Substitutions in a minibinder for a DinB-like protein

The target was a DinB-like domain-containing protein from Paenibacillus.

Target sequence: MKAVNRVQKNSLIASFHEWHDWIRRWSMQQNAPWDQPIAEGKWTAREMVCHMMRWDRYFWEGAISIIASGEKEQIQIQHLDYDLFNEAAREYARKISTEELMQETLKYRELIIRSLYELVDEDWSYPYKGLDGNPFTLQSYVEDFIWHDRHHMKQLESMQQLEA

Starting minibinder sequence: SAEVAALLARLRRNTAQTEQLVAVDGDKVTERIREAAERLVREGKAALAAEEDDEDVLEDLLYRLFMGRLDFGSLG

Structure prediction before any mutation:
């Protein structure tokens, strides 16, 4: 595994920040369609944004905050059931206000990004271990979640283009 | 197209990653999770062999493979 240099690190962080800025702007539009399904039979925009936030919270609490604190023993991520996790996120979306959802969404992404800037370049390729012993690297986490962000941003864009 | 080629390249990589997780850690997850991941590996390989060109099909498969890797608690 090759170490991430500072240019690659800064580029990855910039790409990871895209969701934060994009969803903030999306949420400020007049009559944002929070309760419209992203496509027929699919999640609403509200549920999808909450899904994004709950994964950010999970990785913040279980991995990133621990790494940033300097305690490099064992991070707390573990085997889980993503269908159950995602359904819990959908249920949470129905319990909180849009304002609370956006506050948490921006909060957890900002916490992660601030920590990513502060961590040394060598930490980005370091194979941290979760509770089940599987490797976790910051580089892979960021790269995978940039893809995940863009996947869902495409869905939000497409749902509005289909409104007549 | 450039978009389909990029999706296929990512699918090849993600399918291989999931296959390796099943091989190394398949006995550490529930039977349901292991069997779902094995199905996704088969679906990924089939789409690659067919040179699937439907972007929505490729995106859905990539999403499910990504979520399957989260079931294993691995992003390394």
């Amino acid at each position: 595994m090759k170490a991430v240099n500072r240019v690659q690190k800064n580029s990855l962080i910039a790409s990871f920040h895209e969701w934060h800025d994009w969803i903030r702007r999306w949420s400020m539009q007049q009559n944002a369609p929070w309760d419209q399904p992203i496509a027929e039979g699919k999640w609403t925009a509200r549920e999808m944004v909450c899904h994004m936030m709950r994964w950010d919270r999970y990785f913040w609490e279980g991995a990133i905050s621990i790494i940033a604190s300097g305690e490099k023993e064992q991070i707390q991520i573990q085997h889980l059931d993503y269908d159950l996790f995602n359904e819990a996120a959908r249920e949470y979306a129905r319990k909180i206000s849009t304002e609370e959802l956006m506050q948490e969404t921006l909060k957890y992404r900002e916490l992660i990004i601030r920590s990513l800037y502060e961590l040394v370049d060598e930490d980005w390729s370091y194979p941290y271990k979760g509770l089940d012993g599987n490797p976790f690297t910051l580089q892979s986490y960021v790269e995978d979640f940039i893809w995940h962000d863009r996947h869902h941003m495409k869905q939000l864009e497409s749902m509005q283009q289909l409104e007549a | 197209s450039a978009e389909v080629a990029a999706l296929l390249a990512r699918l090849r990589r993600n399918t291989a990653q999931t296959e390796q997780l099943v091989a190394v850690d398949g006995d550490k997850v529930t039977e349901r999770i292991r069997e779902a991941a094995e199905r996704l590996v088969r679906e990924g390989k089939a789409a690659l062999a067919a040179e699937e060109d439907d972007e929505d099909v490729l995106e859905d498969l990539l999403y499910r493979l990504f979520m399957g890797r989260l079931d294993f608690g691995s992003l390394g």

All structures and outcomes described here were computed rather than measured, and real binding may differ.

With D71L in place in the binder's third helix, predicted binding was weaker than for the starting design, which remained the running best. D71 had hydrogen-bonded to the backbone of target L80 and Y82 and rested against Y82, although its negative charge lay close to target D81. Leucine removed that charge, but its side chain cannot form hydrogen bonds. The variant could not be placed reliably on the target, so its contacts were unknown.

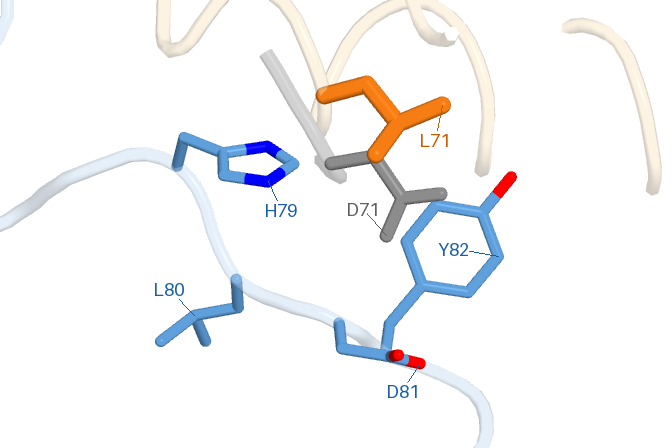
D71L is shown with the old side chain in gray, the new one in orange, and target H79, L80, D81 and Y82 in blue. Here and below, any dashes link polar atoms that lie close in one sampled model; the description keeps to bonds found in a majority of the models.

One turn earlier in the same helix, M67L sharply lowered predicted binding. The methionine had lain against target Y82 and H148, and no dependable bound arrangement emerged with leucine. Both side chains are hydrophobic, so the site may need the reach and flexibility of unbranched methionine.

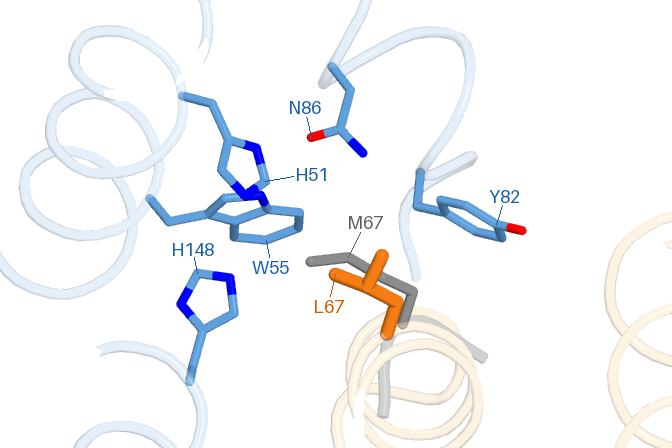
M67L is shown with target H51, W55, Y82, N86 and H148.

The D71S variant was set against the running best, and its predicted binding was far superior. Serine kept the main-chain hydrogen bond to target L80 and added one from its hydroxyl to the L80 backbone, while giving up the contacts with Y82. Nearby, binder M67 gained contact with target W55, and binder L70 with target F145. Relief of the repulsion from target D81 probably helped, but leucine had also removed the charge, suggesting that a small, polar side chain mattered too. This variant became the running best.

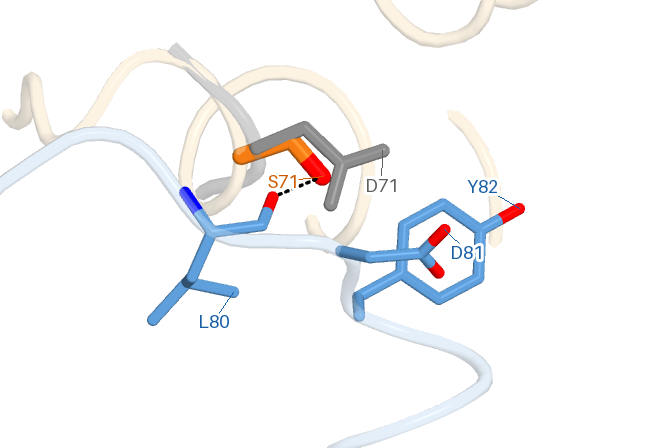
D71S is shown with target L80, D81 and Y82.

With L75Y in the binder's C-terminal loop, modelled binding was weaker than for the running best. Leucine had nestled among target F59, F136, S140, Y141, D144 and F145. Tyrosine kept most of these neighbors and the main-chain hydrogen bonds to target P135 and T137, but lost F145. Its larger, hydroxyl-bearing ring probably fitted this largely aromatic pocket less well.

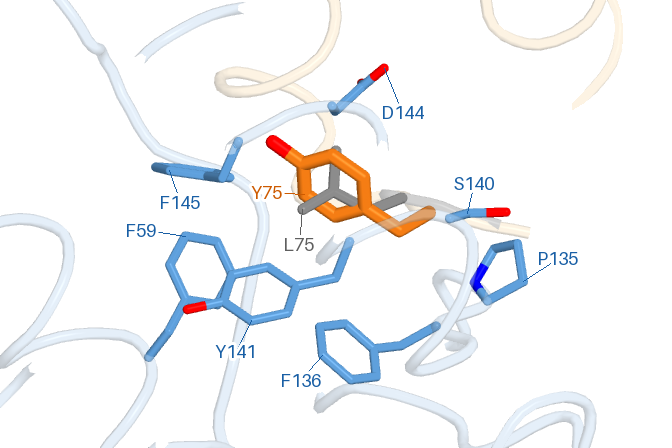
L75Y is shown with target residues including F59, F136, Y141 and F145.

In the same loop, S74A kept predicted binding about steady and was not carried forward. Alanine still touched target N134 but could not replace the serine's hydrogen bond to the backbone of target P135. That bond may have contributed little, or a new one between binder D25 and target H79 may have compensated.

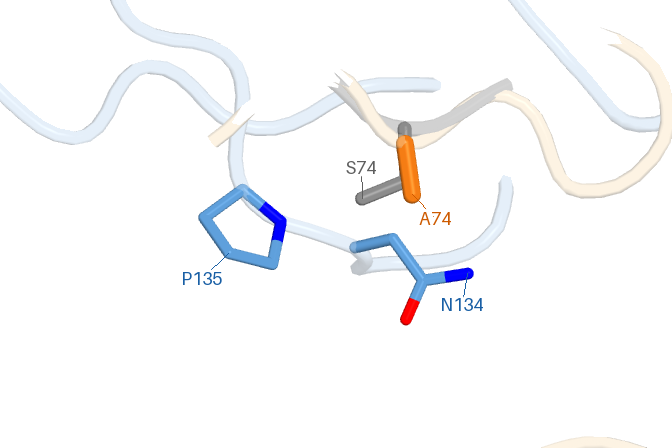
S74A is shown with target N134 and P135.

Compared with the running best, the F66R variant was far inferior in computed binding. From the third helix, F66 had pressed against target D144, F145 and H148. Arginine might in principle pair with D144, but the variant had no reliable position on the target. Replacing an aromatic ring with a charged group probably spoiled the packing beside F145 and H148.

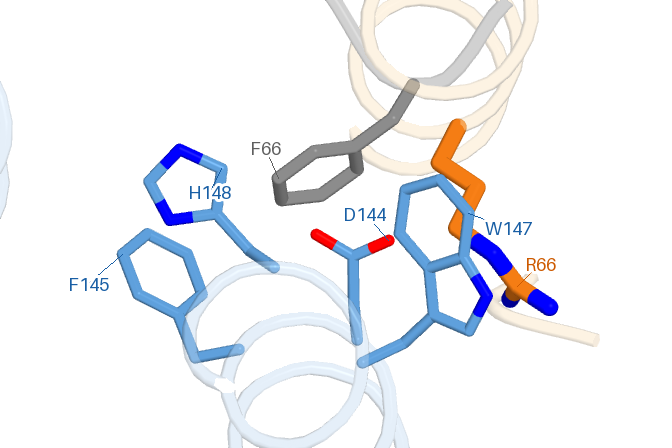
F66R is shown with target D144, F145, W147 and H148.

With I33Y in the second helix, binding was predicted to be much weaker. Isoleucine had only grazed target L80 and D81, whereas tyrosine hydrogen-bonded to D81 and lay against D81 and Y82. Elsewhere, however, binder L75 lost its main-chain bond to target P135 and its contact with F136. The bulky ring may have gained local contacts at the expense of the fit of the C-terminal loop.

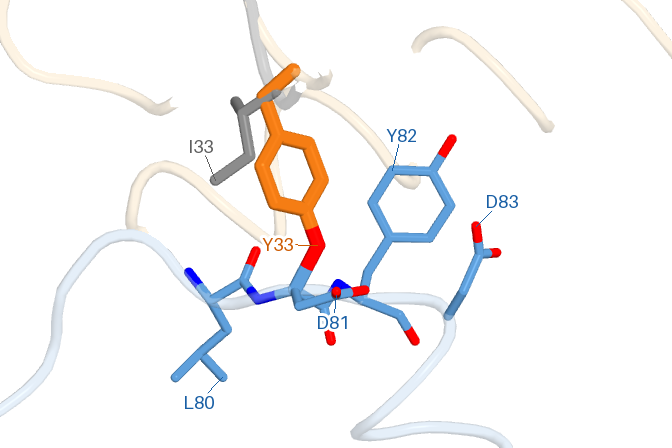
I33Y is shown with target L80, D81, Y82 and D83.

At the end of the third helix, F72V greatly lowered expected binding. The backbone at this position exchanged a hydrogen bond to target N134 for one to target H79. Binder L70 also lost target F145, and binder L75 lost its bond to target P135. Since the phenylalanine ring had made no steady target contact, its role may have been to hold this end of the binder in shape.

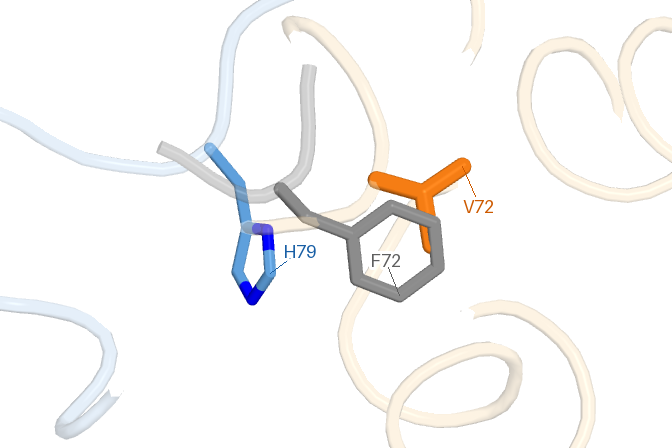
F72V is shown with target H79.

The L7D variant, altered in the first helix, proved superior to the running best in predicted binding. Neither leucine nor aspartate made a lasting contact with the target. Elsewhere, binder Y63 traded target H51 for H152, binder M67 traded target W55 for H148, and binder L75 lost target F136. These shifts did not clearly explain the gain. L7D joined D71S in the running best.

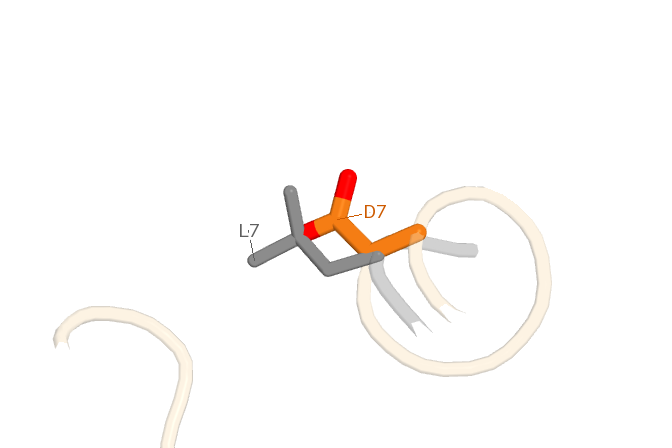
L7D is shown with no target residue close enough to be drawn.

With S74D in the C-terminal loop, modelled binding was far weaker than for the new running best. The serine's hydrogen bond to the backbone of target P135 disappeared, aspartate found no stable partner, and neighboring binder L75 lost target F145. Alanine had given up the same hydrogen bond without evident cost, so the likelier problem was the added charge or bulk.

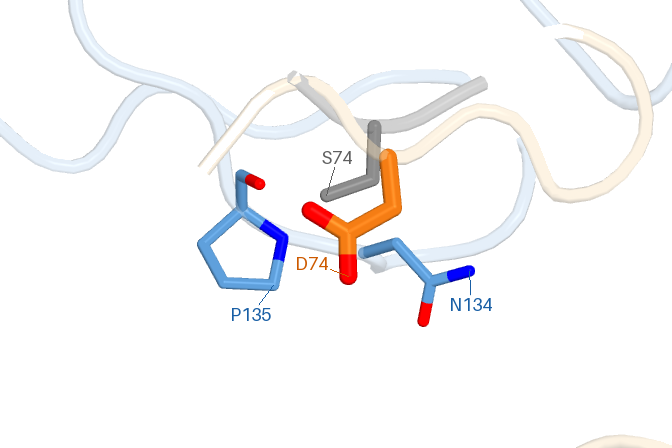
S74D is shown with target N134 and P135.

In the third helix, Y63E lowered computed binding. Tyrosine had spread across target W147, H148, H151 and H152. Glutamate hydrogen-bonded to H151 and H152 and still leaned on H151, but no longer touched W147 or H148. The new polar bonds apparently did not make up for the broad surface of a ring.

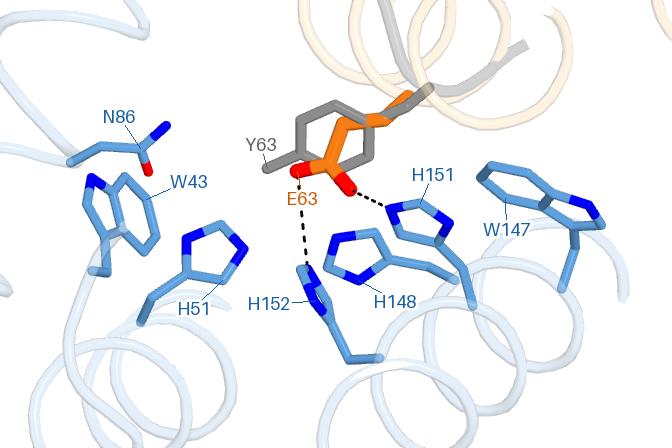
Y63E is shown with target residues including W147, H148, H151 and H152.

Set against the running best, the R10D variant was far inferior in predicted binding. Arginine had reached from the first helix to form a salt bridge with target D144 and lie against target W147. The shorter aspartate made neither contact, and its negative charge was probably ill suited to a surface bearing target E143 and D144.

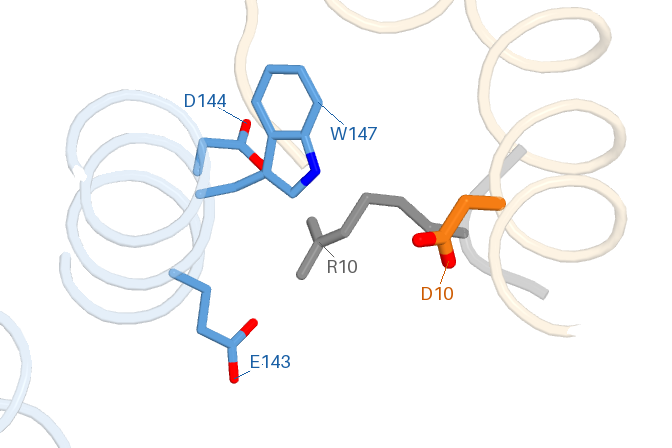
R10D is shown with target E143, D144 and W147.

With L70Y in the third helix, binding was expected to be much weaker. Leucine had fitted against target W55, F59 and F145. Tyrosine kept these contacts and added hydrogen bonds to target D144 and, through its main chain, L80. However, the binder shifted on the target: its V29 left target H79, and its R32 lost salt bridges to target D81 and D83. Making room for the ring probably displaced the rest of the interface.

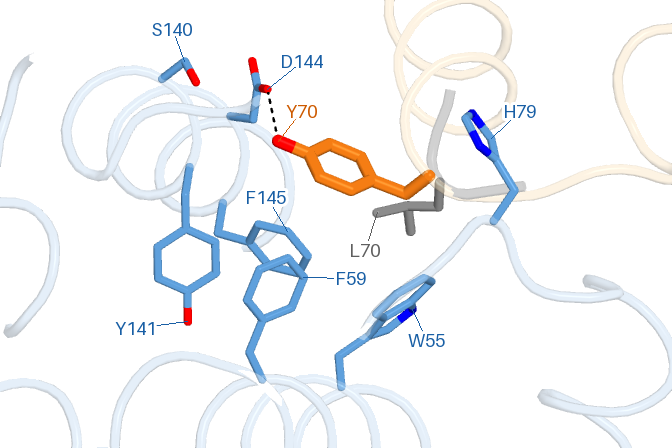
L70Y is shown with target residues including W55, F59, D144 and F145.

Just beyond the third helix, G73Q sharply reduced predicted binding. Glycine had only brushed the target around I77 to H79, N134 and P135. Glutamine settled against I77 and Q78, but binder R10 lost its salt bridge to target D144, and binder S74 its hydrogen bond to target P135. Glycine permits backbone angles that other residues disfavor, and the loop may have needed that freedom.

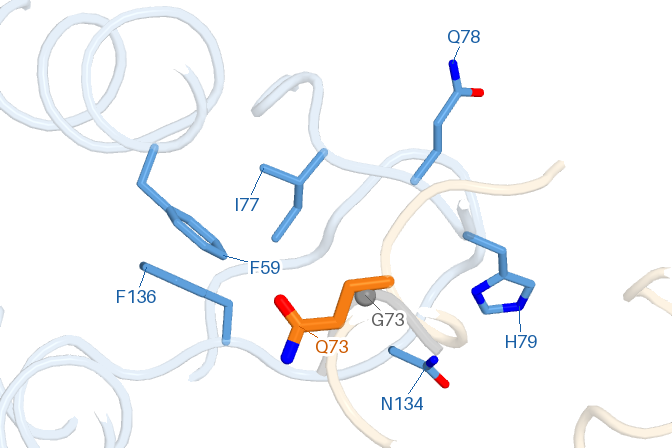
G73Q is shown with target residues including I77, Q78, H79 and N134.

When the G68I variant was compared with the running best, its predicted binding was superior. This third-helix glycine had scarcely reached target Y82, whereas isoleucine rested against it, and binder L75 regained target F136. The added hydrophobic side chain probably filled open space beside the tyrosine, and replacing glycine may also have steadied the helix. G68I was carried forward.

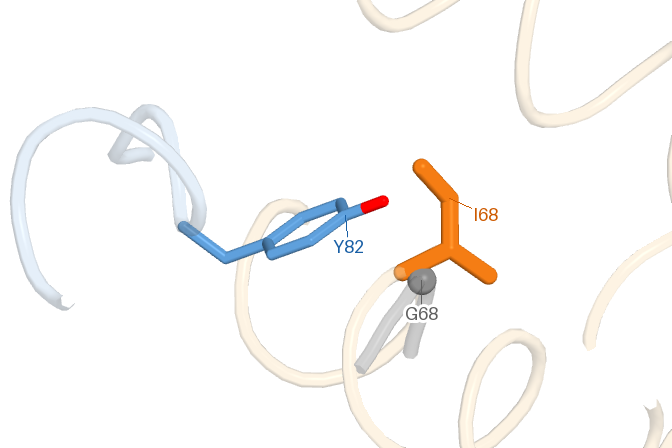
G68I is shown with target Y82.

With L70F in place, modelled binding was far weaker than for the running best. Phenylalanine kept the leucine's contacts with target W55 and F59 and added F145. Meanwhile, binder S74 lost target N134, and binder L75 lost its main-chain bonds to target P135 and T137. Since tyrosine had also fared poorly here, the size and shape of the ring seemed a likelier cause than the hydroxyl.

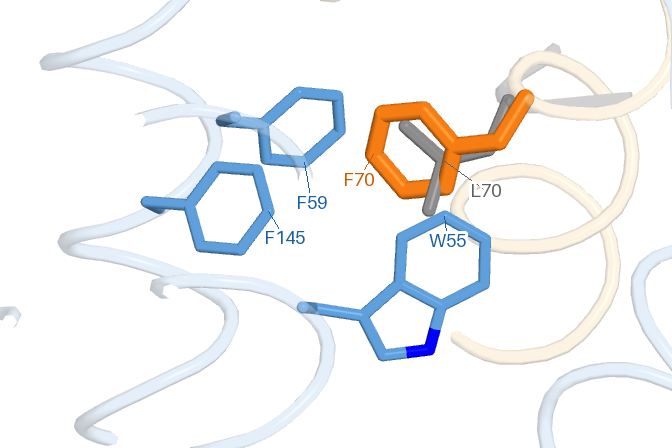
L70F is shown with target W55, F59 and F145.

The best design overall was L7D+G68I+D71S. Its interface was modelled with confidence, and its predicted binding was far stronger than that of the starting design.

Final minibinder sequence: SAEVAADLARLRRNTAQTEQLVAVDGDKVTERIREAAERLVREGKAALAAEEDDEDVLEDLLYRLFMIRLSFGSLG

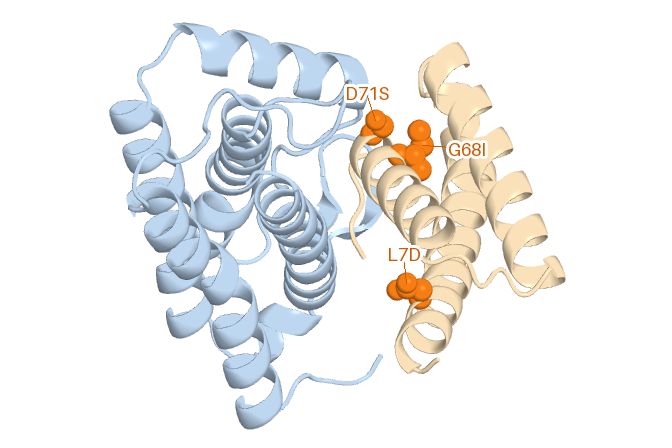
The final complex is shown with the target in pale blue, the binder in pale orange, and the side chains of L7D+G68I+D71S as orange spheres.

For this target, the predictions favored a binder whose third helix and following loop carried closely fitted, mostly hydrophobic side chains. Aromatic rings at binder positions 63 and 66 suited the target helix from D144 to H152, while methionine at 67 and isoleucine at 68 suited the surface around target Y82. Leucine was preferred at 70, against target W55 and F59, and at 75, where the main chain also bonded to target P135 and T137. Around this core, the predictions favored a small, neutral hydrogen-bonding residue at 71 beside target L80 and D81, arginine at 10 facing target D144, and aspartate over leucine at 7, for reasons the contacts left unclear. They also favored keeping binder I33, F72 and G73, with serine or alanine at 74.

The predictions weighed against negative charge at binder positions 10, 63, 71 and 74, arginine at 66, leucine at 67 and 71, and the aromatic rings tried at 33, 70 and 75. Extra bulk was favored where it appeared to fill a gap, but not where its new contacts came at the cost of the loop's hydrogen bonds or the surrounding salt bridges.